# Designing a minibinder against a DUF7793 protein

The target was a DUF7793 domain-containing protein from a Flavobacteriales bacterium.

Target sequence: MQKEHPRMIETRSATLELVSEALVELRFKPDVKLDVERMAEVVHAKRELIAGRHMDVLAVFPVELDFELGVLNVDHHAEHGGCHGARRLALAARSAFNQRIFDIYFRYHPRPHPTGVFLTEEDARKWLAVGIPEPSAS

Starting binder: MRFTKEDLARLERLEEEVFGGEEFTPEAREELRRFAAIPELMEKAPVFLHALVELVEDAARERTPETRALGRQALRKFRKALREALRAAE

Modelled complex:
Amino acid sequence: MQKEHPRMIETRSATLELVSEALVELRFKPDVKLDVERMAEVVHAKRELIAGRHMDVLAVFPVELDFELGVLNVDHHAEHGGCHGARRLALAARSAFNQRIFDIYFRYHPRPHPTGVFLTEEDARKWLAVGIPEPSAS
Amino acid sequence: MRFTKEDLARLERLEEEVFGGEEFTPEAREELRRFAAIPELMEKAPVFLHALVELVEDAARERTPETRALGRQALRKFRKALREALRAAE
């Protein structure tokens, strides 16, 4: 059976790649305006790649991200199953504006897993390489 | 659509006050807060409006080129989105 799991999925707004058993990379395209439907496509594709495993996710954004303002209103992983596969989420914002928008977004839509917003892809990858221990339950 | 051309004109005036001077005035900051509290706008983009107000208040408090640029970017993005929405409704 040849459907074990695709290594790559292309959506209208991002390319997603299973780079190892531990990491999924999402690379958002320049010149695409994000909206709720396009984000739903990305979340669905991520879910297919992860296939129920606990994996790190690296999301890399273009320097100038175009989006409909209402896209920030939605917790894009509030749908069933969208959040359960991610171990940690690191975002490479690549501009100060994107970084601030993402910091504010996650204040309104907290994740059930460690989430970091970084200016550069290098810093995001460093954070994933160190591994943030999950809080020990008290 | 509940946004109107009057809403766009008000935002353009506020943008001119921000971009036409070296610092936000107390009056411009108060107007932005009232604008961001309009129920019709809050229905469509509450999280972005909160971000817009926060970035403008940061610029007023910190008074650096960097924080000012972020506030400008947020205002310009909001104005562009409203203009596009009004054109689509025509």

All structures and outcomes here were predicted by computer, and none has been tested in the lab.

## The helices around target Phe97

The first variant changed the binder with Ala51Gly, Gln73Tyr and Lys77Arg. On the target, Ala51 had touched Ile104 and Gln73 had touched Phe97, while Lys77 had paired with Asp66 and lain against Phe67, Leu69 and Phe97. The substitutions left the predicted hold much looser than that of the starting design, the initial baseline. Tyr73 and Arg77 still met target Phe97, but Arg77 traded its salt bridge for a hydrogen bond to the target's Leu65 backbone. Gly51 hardly reached Ile104, so lost packing may have contributed.

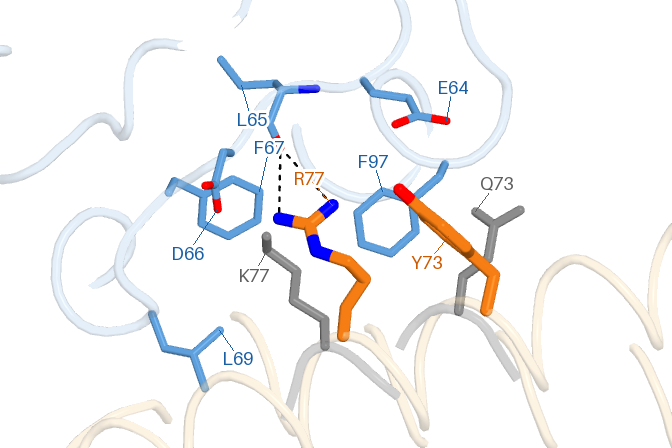
Lys77Arg and Gln73Tyr near target Asp66 and Phe97, with old side chains in gray, new ones in orange and target residues in blue. Dashes in these pictures mark polar contacts in a single prediction; some don't hold up in repeat predictions, and the text doesn't count them.

Leu55Met, Gln73Glu and Lys77Ala altered the same two neighbors of target Phe97, plus a leucine resting on target Arg100. Predicted binding strength was far below the baseline. Met55 added contact with Phe97, but Ala77 only grazed that ring and formed no salt bridge. Binder Glu84 now sat near target Asp66, so adding an acid while removing a base may have suited this acidic region poorly.

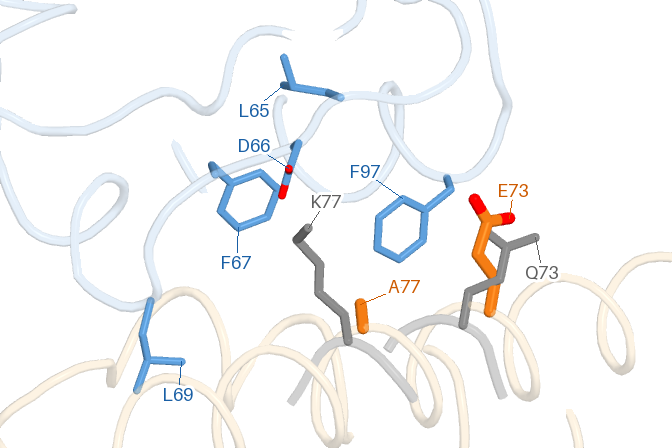
Lys77Ala and Gln73Glu beside target Asp66, Phe67 and Phe97.

Ala51Phe, Leu70Ile and Ala74Leu replaced residues touching target Ile104, Ala96 with Phe97, and Phe97, respectively. What they did, basically, was sharply reduce predicted binding. All kept their partners, and Phe51 also reached target Ile101. However, binder Phe48 lost target Phe67 and binder Glu54 lost its salt bridge to target Arg100, suggesting that extra bulk had displaced useful contacts.

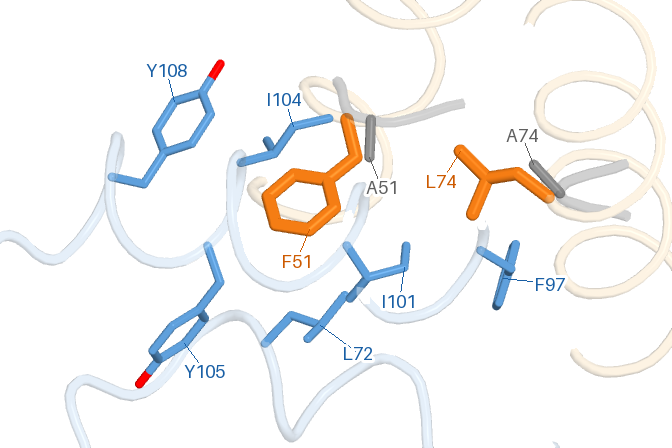
Ala51Phe and Ala74Leu near target Phe97, Ile101 and Ile104.

## The hydrophobic patch at target Leu69 and Leu72

Next came Lys44Trp, Val47Thr and Phe48Asn. Lys44 had made a backbone hydrogen bond with target Asn73, Val47 had touched target Leu72 and Tyr108, and Phe48 had covered target Phe67, Leu69 and Leu72. The modelled grip became much weaker. Although Trp44 reached Leu69 and Thr47 gained hydrogen bonds, Thr47 lost Tyr108 and Asn48 lost Phe67. Small polar side chains were probably poor cover for this greasy surface.

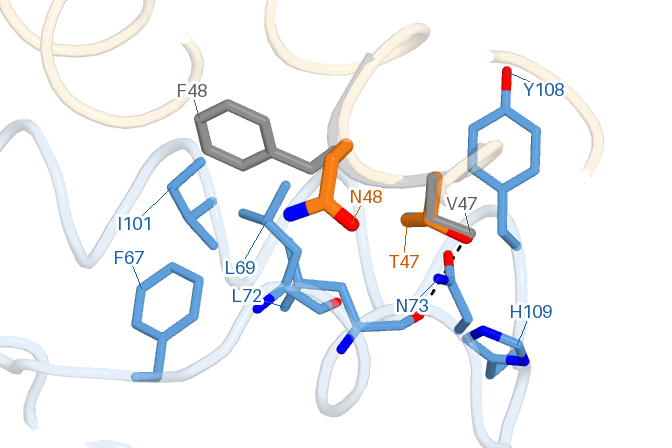
Val47Thr and Phe48Asn facing target Phe67, Leu72 and Tyr108.

Lys44Ile and Phe48Asn revisited those sites alongside Glu54Ala, which removed an acid that paired with target Arg100 and Arg107 and touched target Ile104. Expected affinity was lower than the baseline's. Ile44 met target Leu69, but Asn48 only brushed the target's leucines and Ala54 had no charge to offer. Either loss could have mattered.

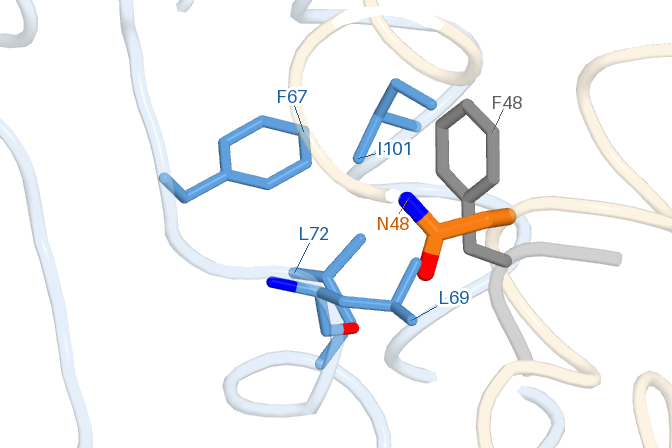
Phe48Asn near target Phe67, Leu69 and Leu72.

## The target's arginines and the neighboring nonpolar surface

Glu54Gln, Leu70Asn and Lys77Leu changed the partners of the target's two arginines, its Ala96 and Phe97, and its Asp66, respectively. Together they left predicted binding about where it was. Gln54 barely engaged the arginines, but Asn70 hydrogen-bonded to the backbone of target Phe97, and Leu77 lay against target Phe67 and Phe97. These contacts may have offset the missing salt bridges.

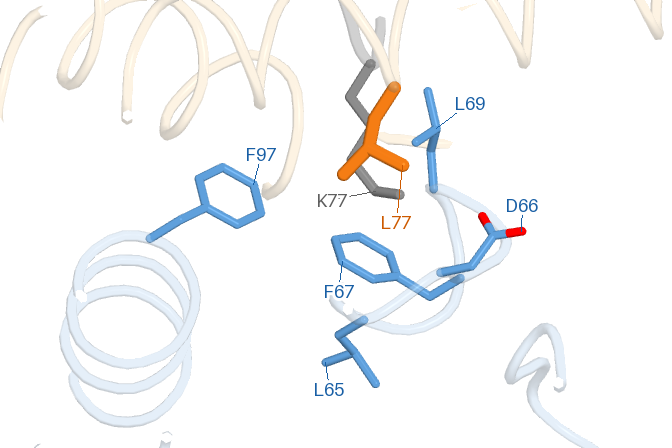
Lys77Leu beside target Asp66, Phe67 and Phe97.

Glu54Arg reversed the charge facing target Arg100 and Arg107. It came with Ala74Gly, at a contact with target Phe97, and Phe78Ile, at a faint contact with target Leu69. The predicted hold was much looser. Neither Arg54 nor Ile78 kept a stable contact, and Gly74 scarcely met Phe97. Repulsion between arginines was a plausible cause.

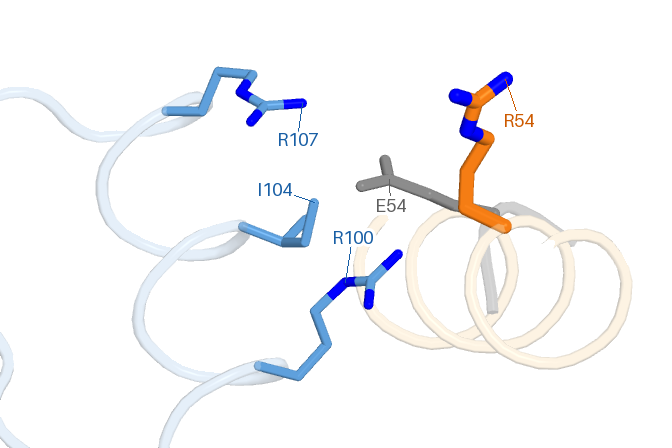
Glu54Arg opposite target Arg100, Ile104 and Arg107.

Phe48His, Leu70Val and Lys77Phe altered residues that had touched, in turn, the target's Phe67–Leu72 stretch, Ala96 with Phe97, and Asp66 with nearby nonpolar side chains. Computed binding strength fell below the baseline. Val70 kept its partners and Phe77 met both target phenylalanines, but His48 exchanged target Phe67 for Gly70. A smaller, more polar ring may have filled that space less well.

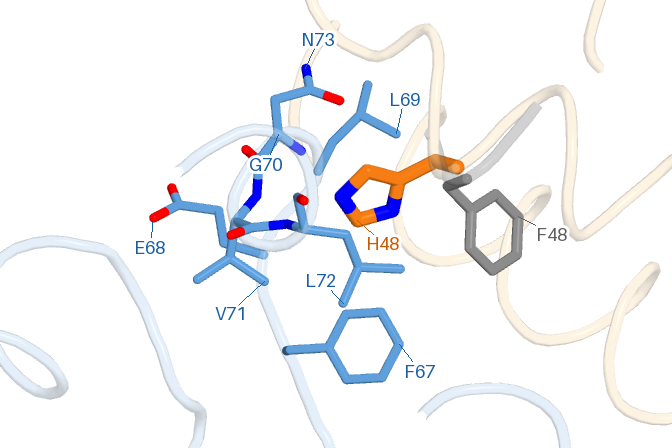
Phe48His along the target stretch from Phe67 to Asn73.

## The edge at target Asn73

Lys44Glu and Pro46Asn changed two neighbors of target Asn73, one hydrogen-bonded through the backbone and one resting against it. Asp58Glu lengthened an acid paired with target Arg100. The combination boosted predicted binding and became the new baseline. Binder Glu43, Glu44, Asn46 and Val47 all made backbone hydrogen bonds with Asn73, and Glu58 kept the salt bridge. Replacing proline, which has no backbone NH, may have helped this edge settle, though no substitution was tested alone.

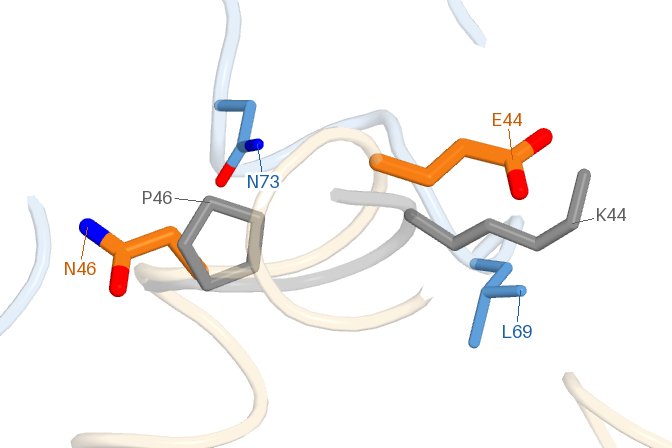
Lys44Glu and Pro46Asn near target Leu69 and Asn73.

## The core around binder position 48

On this baseline, Phe48Val, Leu55Asp and Phe78Trp replaced the cover for target Phe67, Leu69 and Leu72, a contact with target Phe97 and Arg100, and another with Leu69. The expected hold was far weaker. No reliable bound arrangement emerged, so contacts could not explain it, although shrinking one hydrophobic residue and charging another could have undermined the core.

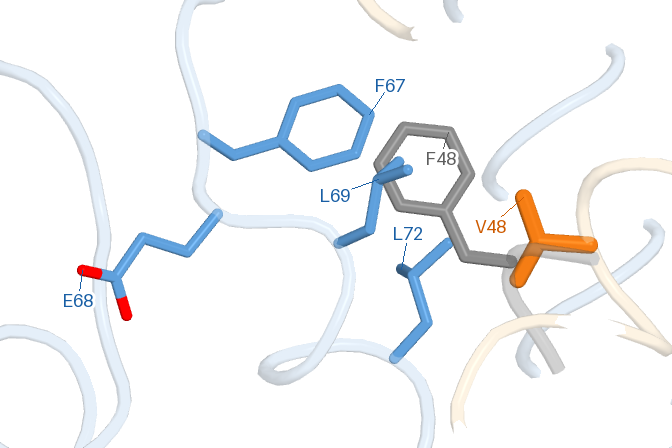
Phe48Val with target Phe67, Leu69 and Leu72.

Phe48Tyr came with Lys77Phe and Ala85Ser. Besides Phe48's usual contacts, Lys77 now paired with target Glu64 and Asp66 and touched target Leu65 and Phe97, while Ala85 touched target Leu69. Predicted affinity was about level with the baseline, which stayed. Tyr48 kept all of Phe48's partners and added target Ile101, suggesting that a large aromatic ring suited the site. Phe77 made broad packing contacts in place of salt bridges, and Ser85 lost touch.

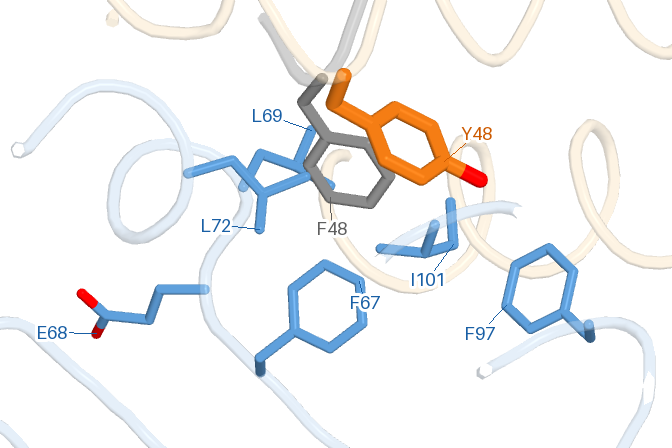
Phe48Tyr among target Phe67, Leu69, Leu72 and Ile101.

Ala45Gly, Phe48Met and Gln73Lys changed contacts with target Leu69, the hydrophobic patch around it, and target Phe97, respectively. They greatly reduced modelled binding. Met48 retained the ring's partners and Lys73 paired with target Glu64, but Gly45 lost Leu69. Salt bridges from binder Glu54 to target Arg100 and binder Lys77 to target Asp66 also disappeared, hinting at a wider shift.

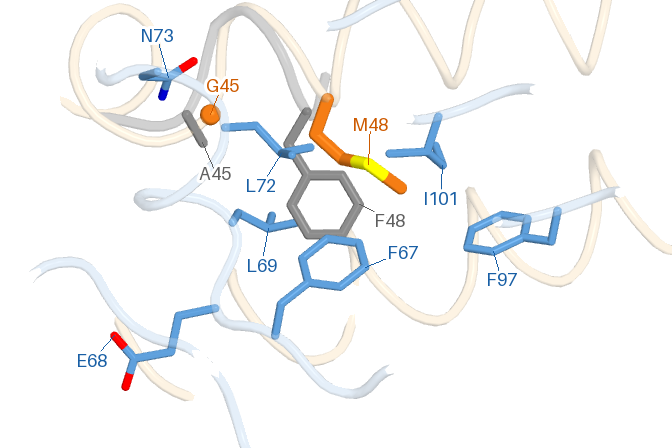
Phe48Met and Ala45Gly near target Phe67, Leu69 and Asn73.

## The flanks at target Asp66 and Arg100

Met42Leu, Glu54Arg and Lys80Thr replaced a marginal neighbor of target Asn73, the partner of target Arg100 and Arg107, and a lysine paired with target Asp66. The predicted grip loosened greatly. The complex had no dependable arrangement to inspect, but disrupting charge pairs on both flanks was a possible cause.

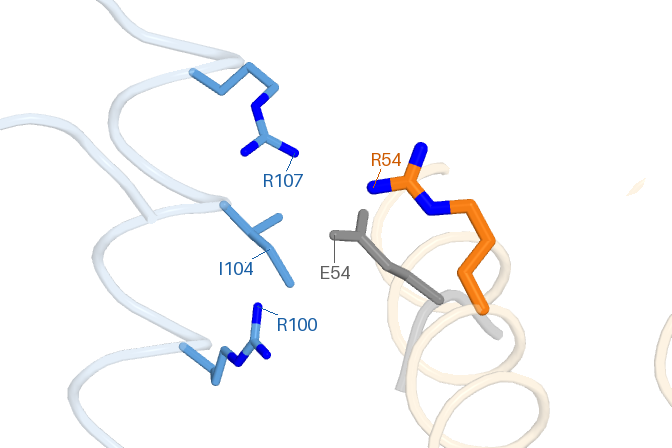
Glu54Arg with target Arg100, Ile104 and Arg107.

Phe48Val, Ala51Val and Lys80Tyr altered contacts with the target's Phe67–Leu72 stretch, Ile104 and Asp66, respectively. Computed affinity was far below the baseline. Val51 still touched Ile104, but Val48 missed Phe67, Tyr80 found no lasting partner, and binder Lys77 lost its salt bridges. The variant probably suffered from losing both packing and charge pairing.

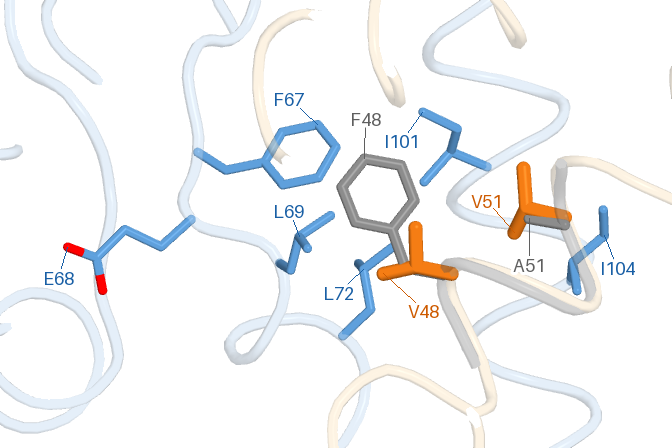
Phe48Val and Ala51Val near target Phe67, Leu72 and Ile104.

## The rim around target Leu69

Ala45Ile and Phe78Ser changed two residues touching target Leu69, while Glu58Gln neutralized a partner of target Arg100. Predicted binding stayed much the same, and the baseline was kept. Ile45 still met Leu69, Gln58 hydrogen-bonded to Arg100, and Ser78 fell out of contact. The ring at 78 and the charge at 58 therefore seemed dispensable in this combination.

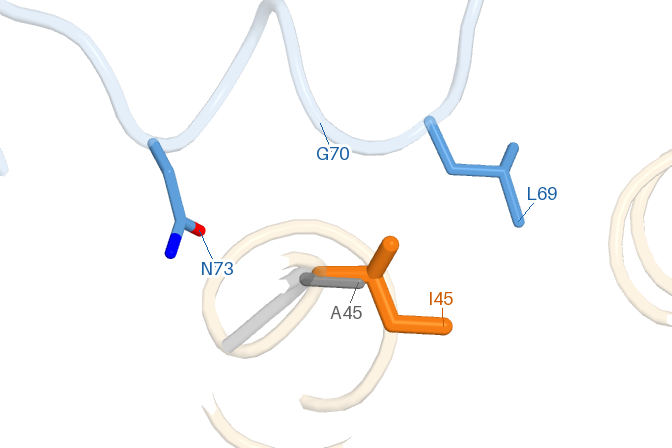
Ala45Ile beside target Leu69, Gly70 and Asn73.

Glu44Leu, Ala45Gly and Lys77Ala replaced residues engaging target Asn73, target Leu69, and the target's Glu64–Asp66 stretch and Phe97, respectively. The modelled hold was looser than the baseline's. Leu44 gained Leu69 and a backbone hydrogen bond with target Gly70, but Gly45 and Ala77 barely reached the target. Glycine may have cost both packing and helix stability.

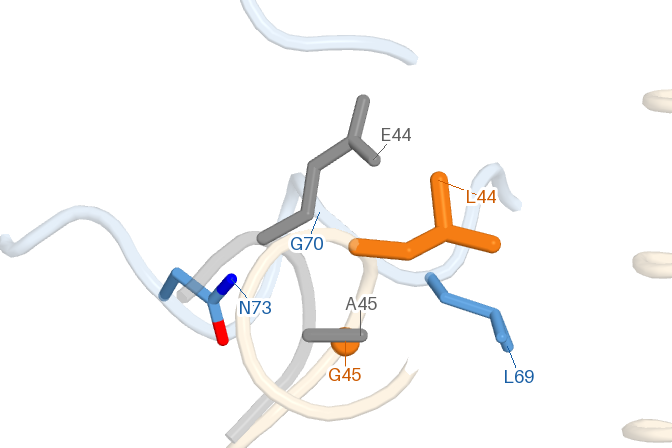
Glu44Leu and Ala45Gly near target Leu69, Gly70 and Asn73.

## The surface from target Phe97 to Ile101

Met1Gly changed a residue with no stable target contact. It accompanied Leu55Met, at a contact with target Phe97 and Arg100, and Lys77Ala, which again removed the partner of target Glu64 and Asp66. Predicted binding strength rose, making this the new baseline. Met55 additionally reached target Ile101 and Ala77 rested on Phe97, though binder Glu44 and Asn46 lost their hydrogen bonds to target Asn73. Methionine's reach may have helped. Yet the same pair at 55 and 77 had fared badly with Gln73Glu on the starting design, so any benefit apparently depended on context.

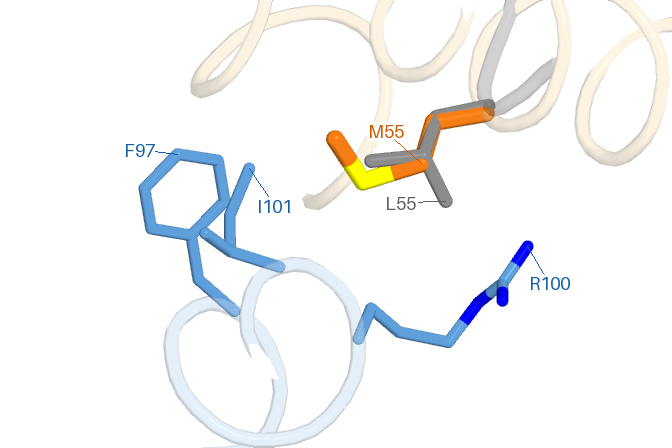
Leu55Met with target Phe97, Arg100 and Ile101.

Ala45Gly, Val53Tyr and Gln73Lys changed a contact with target Leu69, a residue without a steady partner, and a contact with target Phe97. They sharply reduced expected binding. Lys73 paired with target Glu64 and Tyr53 stayed uninvolved, while Gly45 only skimmed Leu69 and binder Met55 lost target Ile101. The new salt bridge seemingly could not compensate.

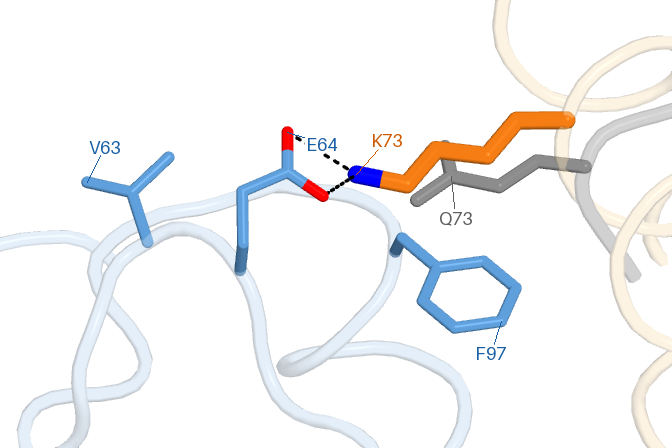
Gln73Lys near target Val63, Glu64 and Phe97.

## What this target wants

The best design carried Met1Gly, Lys44Glu, Pro46Asn, Leu55Met, Asp58Glu and Lys77Ala. It was predicted to bind more tightly than the start, with a confidently modelled interface.

Final binder: GRFTKEDLARLERLEEEVFGGEEFTPEAREELRRFAAIPELMEEANVFLHALVEMVEEAARERTPETRALGRQALRAFRKALREALRAAE

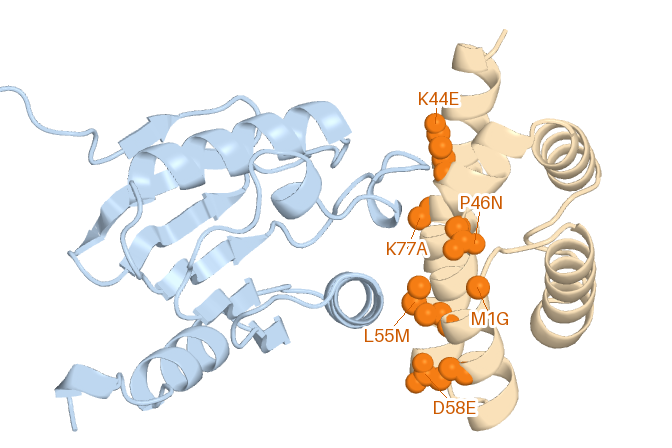
The final complex, with the target in pale blue, the binder in pale orange and side chains that differ from the start as orange spheres.

Every variant combined substitutions, so these preferences are inferences. The predictions favored a hydrophobic core: phenylalanine or tyrosine at binder position 48 over target Phe67, Leu69 and Leu72, with Val47 against target Leu72 and Tyr108. They also favored a small alanine at 51 against target Ile104, alanine or isoleucine at 45 against target Leu69, and Met55, Leu70, Gln73 and Ala77 around target Phe97.

At the edges, the preferred design had backbone hydrogen bonds to target Asn73, Glu54 and Glu58 facing the target's arginines, Lys80 facing target Asp66, and Glu84 facing target Lys33. Glutamine was tolerated at 54 or 58 in some combinations, and position 77 did not need a charge.

The predictions argued against glycine at binder position 45, smaller or nonaromatic residues at 48, and arginine at 54. Every variant that replaced binder Ala51, Gln73, Ala74 or Lys80 was also predicted to bind much more weakly, even when it gained new contacts.